# Fitting a minibinder to an ImmA/IrrE family metallo-endopeptidase

A tryptophan, with its broad double ring, is the most distinctive residue of the binding site on this target, an ImmA/IrrE family metallo-endopeptidase. It belongs to a largely hydrophobic helical surface, and the site extends from there to the target's N-terminal strand and the loop that follows it.

Target sequence: MKIKILGTEYKIKHVKADEAKVEDADGYHEPYSKEIVLVDIPKSPETVANIEEYKKKVLRHEITHAFLHESGLAGNTEWARNEEIVDWIALQFPKLLDAFKETECI

Starting minibinder, 79 residues: HKVLSKKSSAASKKTIKELKKALLLALKDKREVIAEYKSGEIKDKKEFEMMLSIIEAMIAFIRALLIAFGGDPDFYKNQ

Computed backbone of the complex, before any changes:
């Protein structure tokens, strides 16, 4: 799948855990190859019941990193490199956006 | 909170400048994806709708950040 992020085309890829460049990651942003990589999670009794929602959150987390990188913010601000802020955006921004749209303030 | 964000620092001014550039780039991305669909370069309607939805979400995010840092989220509309 392909997406555009601030004038840059990104490929979204799915890889097996043994092919991932980042150890013990469920996803990562690769800025040099312009890729967002989602690592396959083996289905087992130990995986969470909401695995599909978790996969969506992982994708939003990595898209957020790619956006902050392409915008220059990750290079120029401290807040844009903060994993807690990125994860909050990945978890909560869809709900906040819905509220903004419903109230027509954006 | 909005009153506090209006008192910008040098760091906030830099963030606002970069957010404005990002918004113009995201708006350009939107125009290009629409044109690629109309020209037939993007043929699948579901793919087009997904790409457009992501760009619209990015535009909304940038506008929200402009507000948070005391910038004008509608600066491009007065041209």
């Amino acid at each position: 799948m392909k997406i555009k992020i601030l004038g840059t085309e990104y490929k979204i890829k799915h890889v097996k855990a043994d092919e991932a460049k980042v150890e013990d990651a469920d996803g990562y942003h690769e800025p040099y190859s312009k890729e967002i990589v989602l690592v396959d999670i083996p289905k087992s009794p130990e995986t969470v019941a909401n695995i599909e929602e978790y996969k969506k959150k992982v994708l939003r987390h990595e898209i957020t990193h790619a956006f902050l990188h392409e915008s220059g913010l990750a290079g120029n601000t401290e807040w844009a490199r903060n994993e807690e802020i990125v994860d909050w955006i990945a978890l909560q921004f869809p709900k906040l956006l819905d509220a903004f749209k419903e109230t027509e303030c954006i | 909170h909005k009153v506090l964000s209006k008192k910008s620092s040098a760091a906030s001014k830099k963030t606002i400048k970069e957010l404005k550039k990002a918004l113009l780039l995201a708006l350009k991305d939107k125009r290009e994806v629409i044109a690629e669909y109309k020209s037939g370069e993007i043929k699948d309607k579901k793919e087009f709708e997904m790409m457009l939805s992501i760009i619209e979400a990015m535009i909304a995010f940038i506008r929200a950040l402009l507000i948070a840092f005391g910038g004008d989220p509608d600066f491009y509309k007065n041209q």

All structures and binding outcomes described here are computed, not measured.

The binder uses two helices. Helix 1 runs past target W79, N76 and L73 to target L6 and K4. Helix 2 covers target M1, I3 and I5 in the strand, along with helical target residues including F67, I89, F93 and L97. Each mutant is made from, and compared with, the best design so far, called the template. Mutations are always in the binder.

## Along the two binder helices

The first mutant combines A22M and L25V, and its predicted binding is weaker. In the template, both helix 1 residues rest against target L6. The mutant cannot be placed reliably on the target, so its contacts are unknown. Methionine may crowd a space that suits alanine, or the shorter valine may fall away from the target leucine. The starting design remains the template.

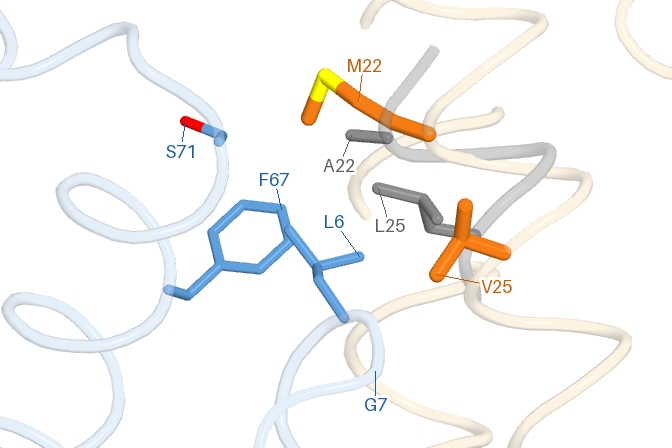
A22M and L25V near target L6, G7, F67 and S71, with old side chains in gray, new ones in orange and target residues in blue. In every panel, a dashed line is a polar contact in that particular model; the text counts only contacts that most of the models share.

A57G with A60G is predicted to be neutral. In helix 2, A57 only grazes target F93, while A60 lies against target L97. The glycines make only glancing contacts, which suggests that the two methyl groups contribute little. With nothing gained, the mutant is set aside.

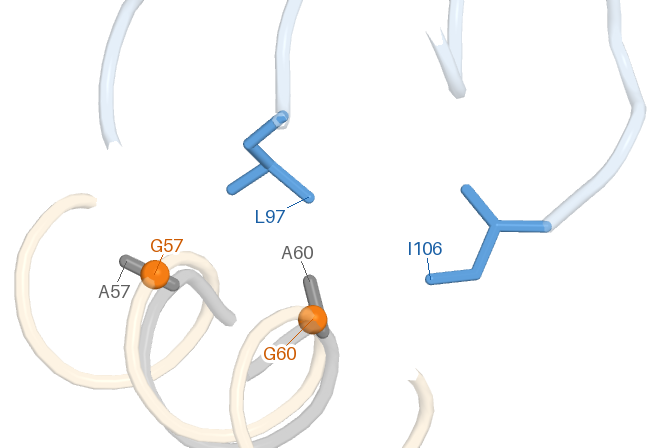
A57G and A60G beside target L97 and I106.

Pairing A22E with I62N is predicted to impair binding. The original residues meet hydrophobic partners, binder A22 at target L6 and binder I62 at target F67. No dependable model of the mutant complex emerges, but burying a charge or an amide against these side chains would probably cost hydration without supplying hydrogen bonds. Neither mutation is kept.

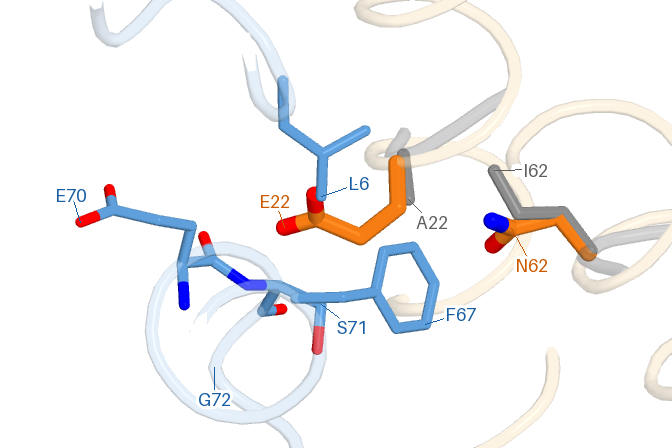
A22E and I62N, overlaid on the template's pose, with target L6, F67, E70 and S71.

For K14D with F61R, the predicted effect is negative. Binder K14 lies against target N76, and binder F61 sits among target F67, I89 and F93. The mutant's binding mode is uncertain. A charged arginine seems poorly suited to that hydrophobic pocket, although the charge reversal at position 14 could also contribute. The template stands.

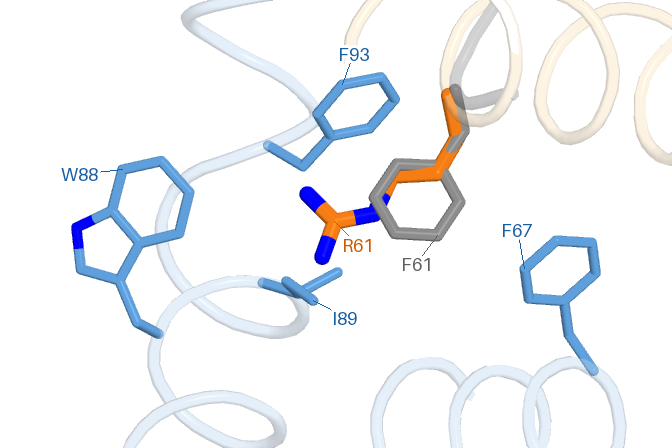
F61R, overlaid on the template's pose, among target F67, W88, I89 and F93.

K14T and E32Y together are predicted to be harmless. In helix 1, the threonine only brushes target N76 and T77, and the tyrosine gives up the glutamate's salt bridge to target K4. Elsewhere, binder M58 gains contact with target L6. Neither the lysine nor this salt bridge appears essential, perhaps because binder E36 also pairs with target K4. The mutations are not carried forward.

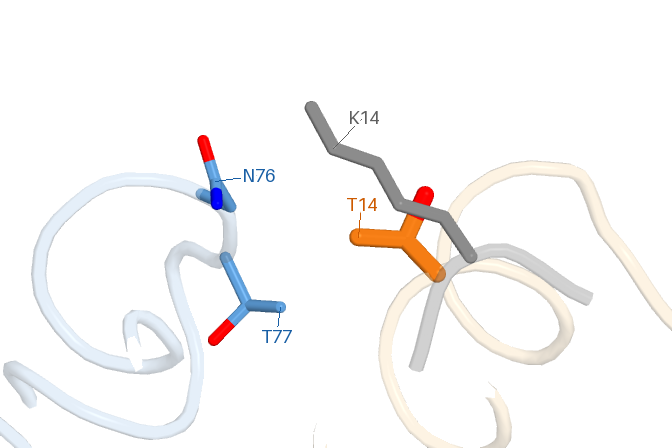
K14T beside target N76 and T77.

When A26M accompanies F61R, predicted binding is weaker. Binder A26, in helix 1, has only marginal contact with target L6, and the mutant has no trustworthy placement. Both mutants bearing R61 have now lost ground, which strengthens the suspicion that the pocket disfavors charge, though neither tests arginine alone. This pair is also dropped.

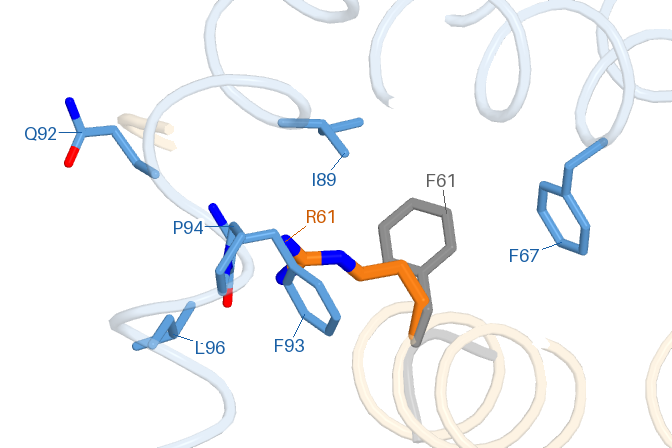
F61R, superimposed on the template's pose, with target F67, I89, Q92, F93 and L96.

The combination of E18D and I55R is predicted to be deleterious. Binder E18 lies on target L73 and hydrogen bonds to target N76, whereas I55, in helix 2, scarcely reaches target K4. Aspartate may be too short to preserve the glutamate's interactions, and arginine may be repelled by the target lysine. Without a reliable mutant complex, both ideas remain conjecture. The starting design is still the template.

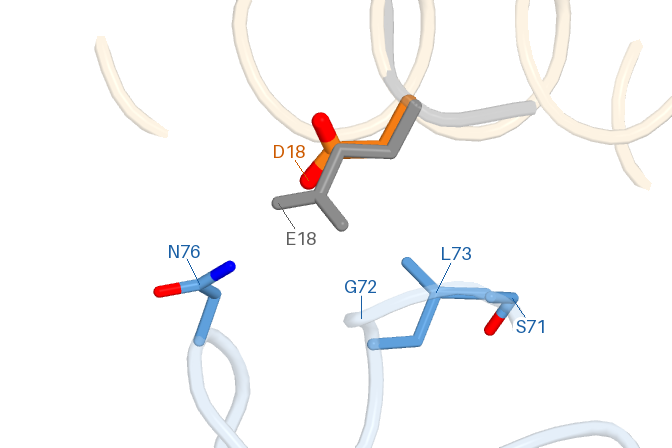
E18D, overlaid on the template's pose, near target S71, G72, L73 and N76.

## The hydrophobic pocket and the surface around target N76

A60L with F61L is predicted to improve binding. Binder L60 keeps the alanine's contact with target L97 while offering more nonpolar surface. Binder L61 still meets target F67 and F93, although contact with target I89 is absent from this model. A larger residue beside a smaller one may let helix 2 settle more evenly, but their contributions cannot be separated. This mutant becomes the template.

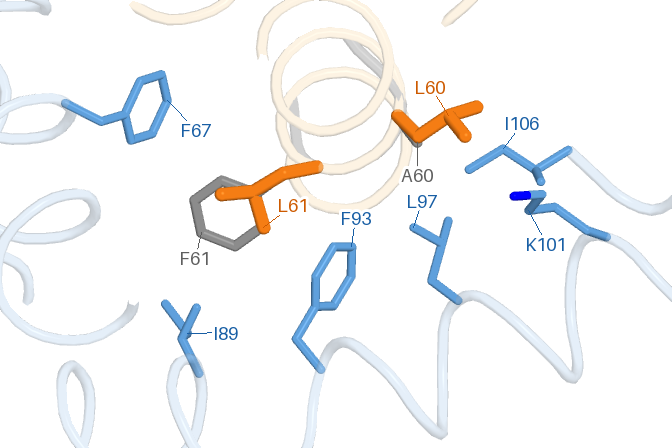
A60L and F61L against target F67, I89, F93, L97, K101 and I106.

With E18Y alone, predicted binding is much stronger. Like the glutamate, the tyrosine rests on target L73 and hydrogen bonds to target N76, but it also packs against target G72 and N76. The likely advantage is that a broad ring covers more of this surface while retaining a polar interaction, with no charge to desolvate. Y18 joins the template.

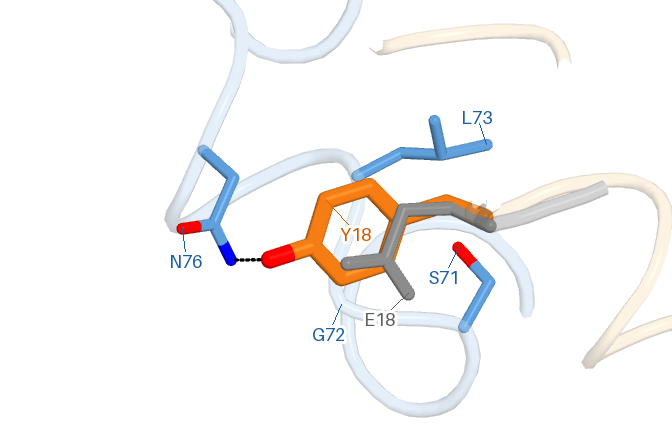
E18Y beside target S71, G72, L73 and N76.

M58D combined with L61F is predicted to be very harmful. Binder M58 lies against target I5, a contact that aspartate loses as it merely skims target K4 and F67. Binder F61 reaches target F67, I89 and F93, just as L61 does in the current template. The contacts therefore point toward the short, charged aspartate as the main liability, although the return to phenylalanine may add to the cost. The template keeps M58 and L61.

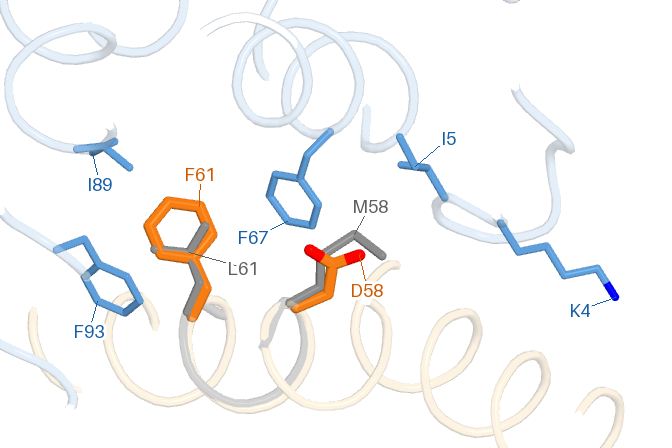
M58D and L61F with target K4, I5, F67, I89 and F93.

S9A leaves predicted binding essentially unchanged. The position lies in a binder loop, where neither serine nor alanine makes a lasting contact with the target, so removing the hydroxyl presumably matters little to the interface. Serine stays.

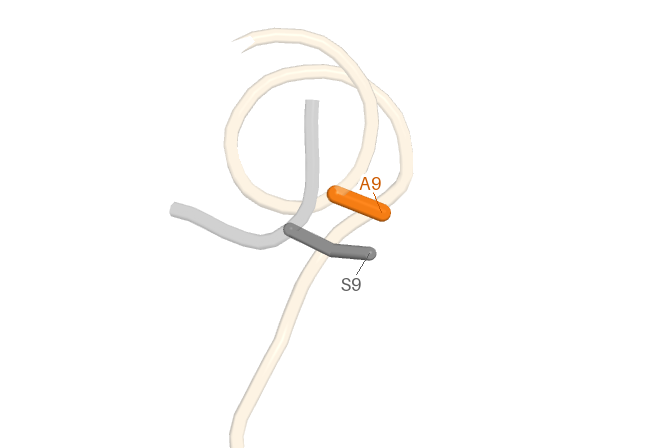
S9A, with no target residue near enough to be drawn.

Together, M51Q and A64V are predicted to be beneficial. In the template, binder A64 touches target F93; valine keeps that contact and extends to target F100 and I106. Position 51, earlier in helix 2, remains peripheral: methionine grazes target K2 and K4, and glutamine only K2. Binder M50 also gains contact with target I3. Better filling of a hydrophobic space by valine is a plausible explanation, but neither mutation is tested alone. Both enter the template.

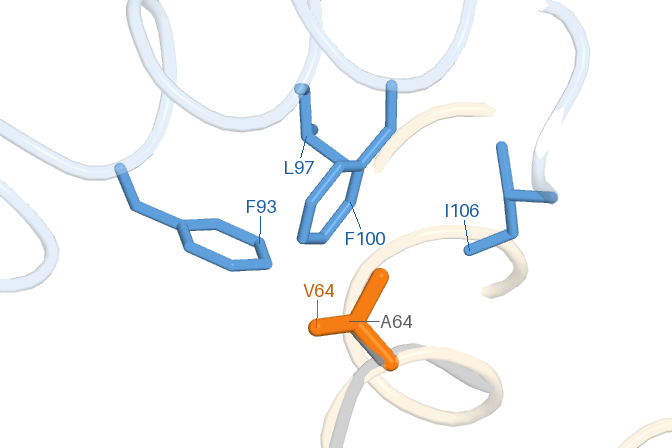
A64V among target F93, L97, F100 and I106.

The predicted effect of L61I is negative. Leucine contacts target F67, I89 and F93, whereas isoleucine keeps only F93 of these and picks up target L97. Binder V64 likewise trades target F93 for L97, and binder V33 and M50 lose their respective contacts with target K4 and I3. Because the two side chains are isomers, shape is the probable cause: branching next to the backbone may fit the pocket poorly and shift the binder. Leucine is retained.

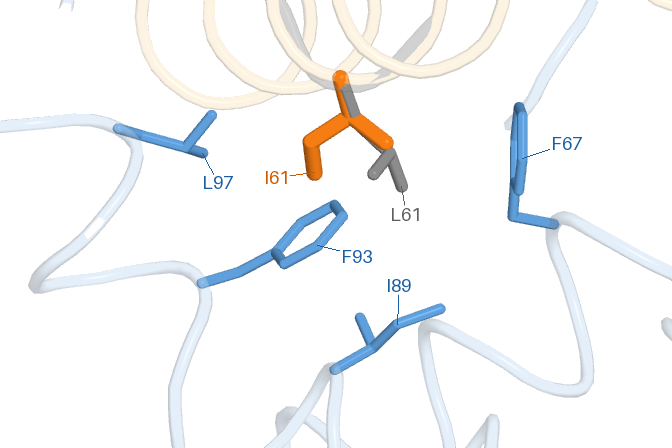
L61I among target F67, I89, F93 and L97.

Y18I with L61F is predicted to impair binding. Isoleucine still touches target L73 and N76, but lacks the tyrosine's hydrogen bond to N76 and its contact with target G72. Binder T15 loses both its packing and its hydrogen bond with target W79, while position 61 keeps the same partners.

Other contacts rearrange. Binder K14 exchanges its hydrogen bond to the backbone of target N76 for another to that residue, binder Q51 bonds to the backbone of target K2, and binder M58 reaches target F67. These gains apparently fail to offset a looser helix 1, though phenylalanine may share responsibility. The template is unchanged.

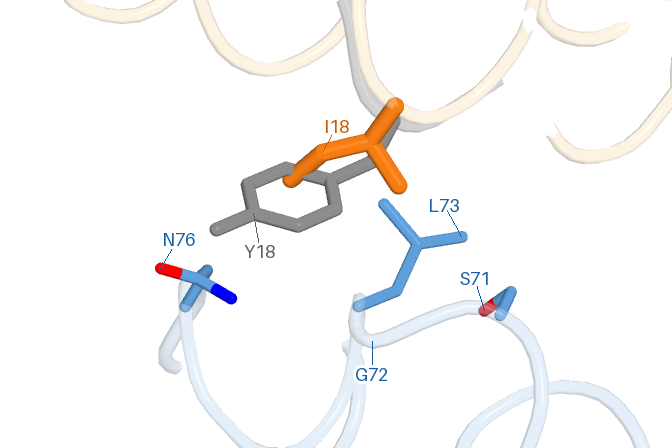
Y18I beside target S71, G72, L73 and N76.

## Beside the target's N-terminal strand

L25Q with M58F is predicted to be neutral. Glutamine preserves the leucine's contact with target L6 and adds target G7. Phenylalanine keeps the methionine's contact with target I5 and adds target I63 and F67. However, binder V33, M50 and L61 part from target K4, I3 and I89, respectively, so the gains and losses may cancel. The pair is not adopted.

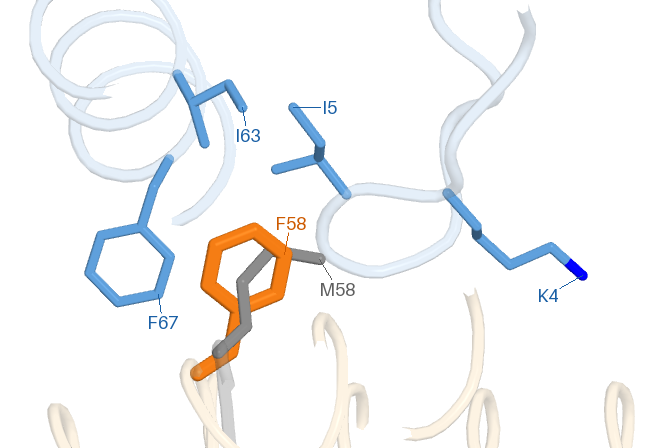
M58F with target K4, I5, I63 and F67.

When K17A is paired with M58F, predicted binding stays about the same. Position 17, in helix 1, has no persistent target contact as either lysine or alanine. Binder F58 again reaches target I5, I63 and F67, and the same contacts disappear elsewhere. That repetition suggests that the ring itself causes the exchange, gaining local packing at the expense of other positions. The template keeps K17 and M58.

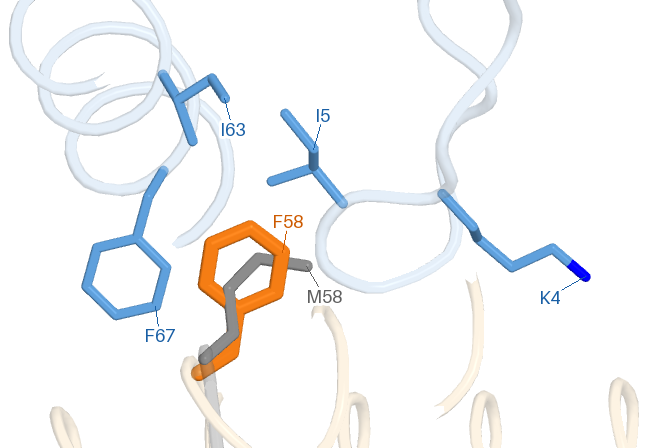
M58F beside target K4, I5, I63 and F67.

## The interface as a whole

The best design carries E18Y, M51Q, A60L, F61L and A64V. Its predicted binding is much stronger than that of the starting design, and its interface is modelled with confidence.

Final sequence: HKVLSKKSSAASKKTIKYLKKALLLALKDKREVIAEYKSGEIKDKKEFEMQLSIIEAMILLIRVLLIAFGGDPDFYKNQ

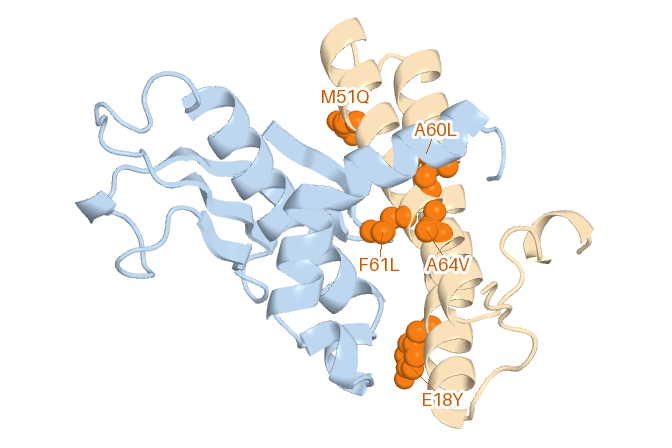
The whole final complex, with the target in pale blue, the binder in pale orange and side chains that differ from the start as orange spheres.

On helix 1, the predictions most clearly favor tyrosine at position 18, where it covers target G72 and L73 and hydrogen bonds to target N76. On helix 2, they favor hydrophobic residues of particular shapes: leucine at 61 for the pocket of target F67, I89 and F93, and methionine or phenylalanine at 58 against target I5. Leucine at 60, facing target L97 and K101, and valine at 64, facing target F93, F100 and I106, are also favored, though each only as part of a pair.

In the final model, binder T15, L65 and F69 contact target W79, and binder D29 hydrogen bonds to the backbone of target L6 and G7, but no mutant tests these positions. Binder positions 9, 14, 17 and 32 appear to tolerate some change.

The predictions disfavor isoleucine at binder position 61. On the less direct evidence of paired mutations, they also argue against charge at 58 or 61, a polar residue at 62, a larger or charged residue at 22, and aspartate or isoleucine at 18. Overall, they favor a binder that keeps its central contacts nonpolar and adds bulk only where it fits without displacing other contacts.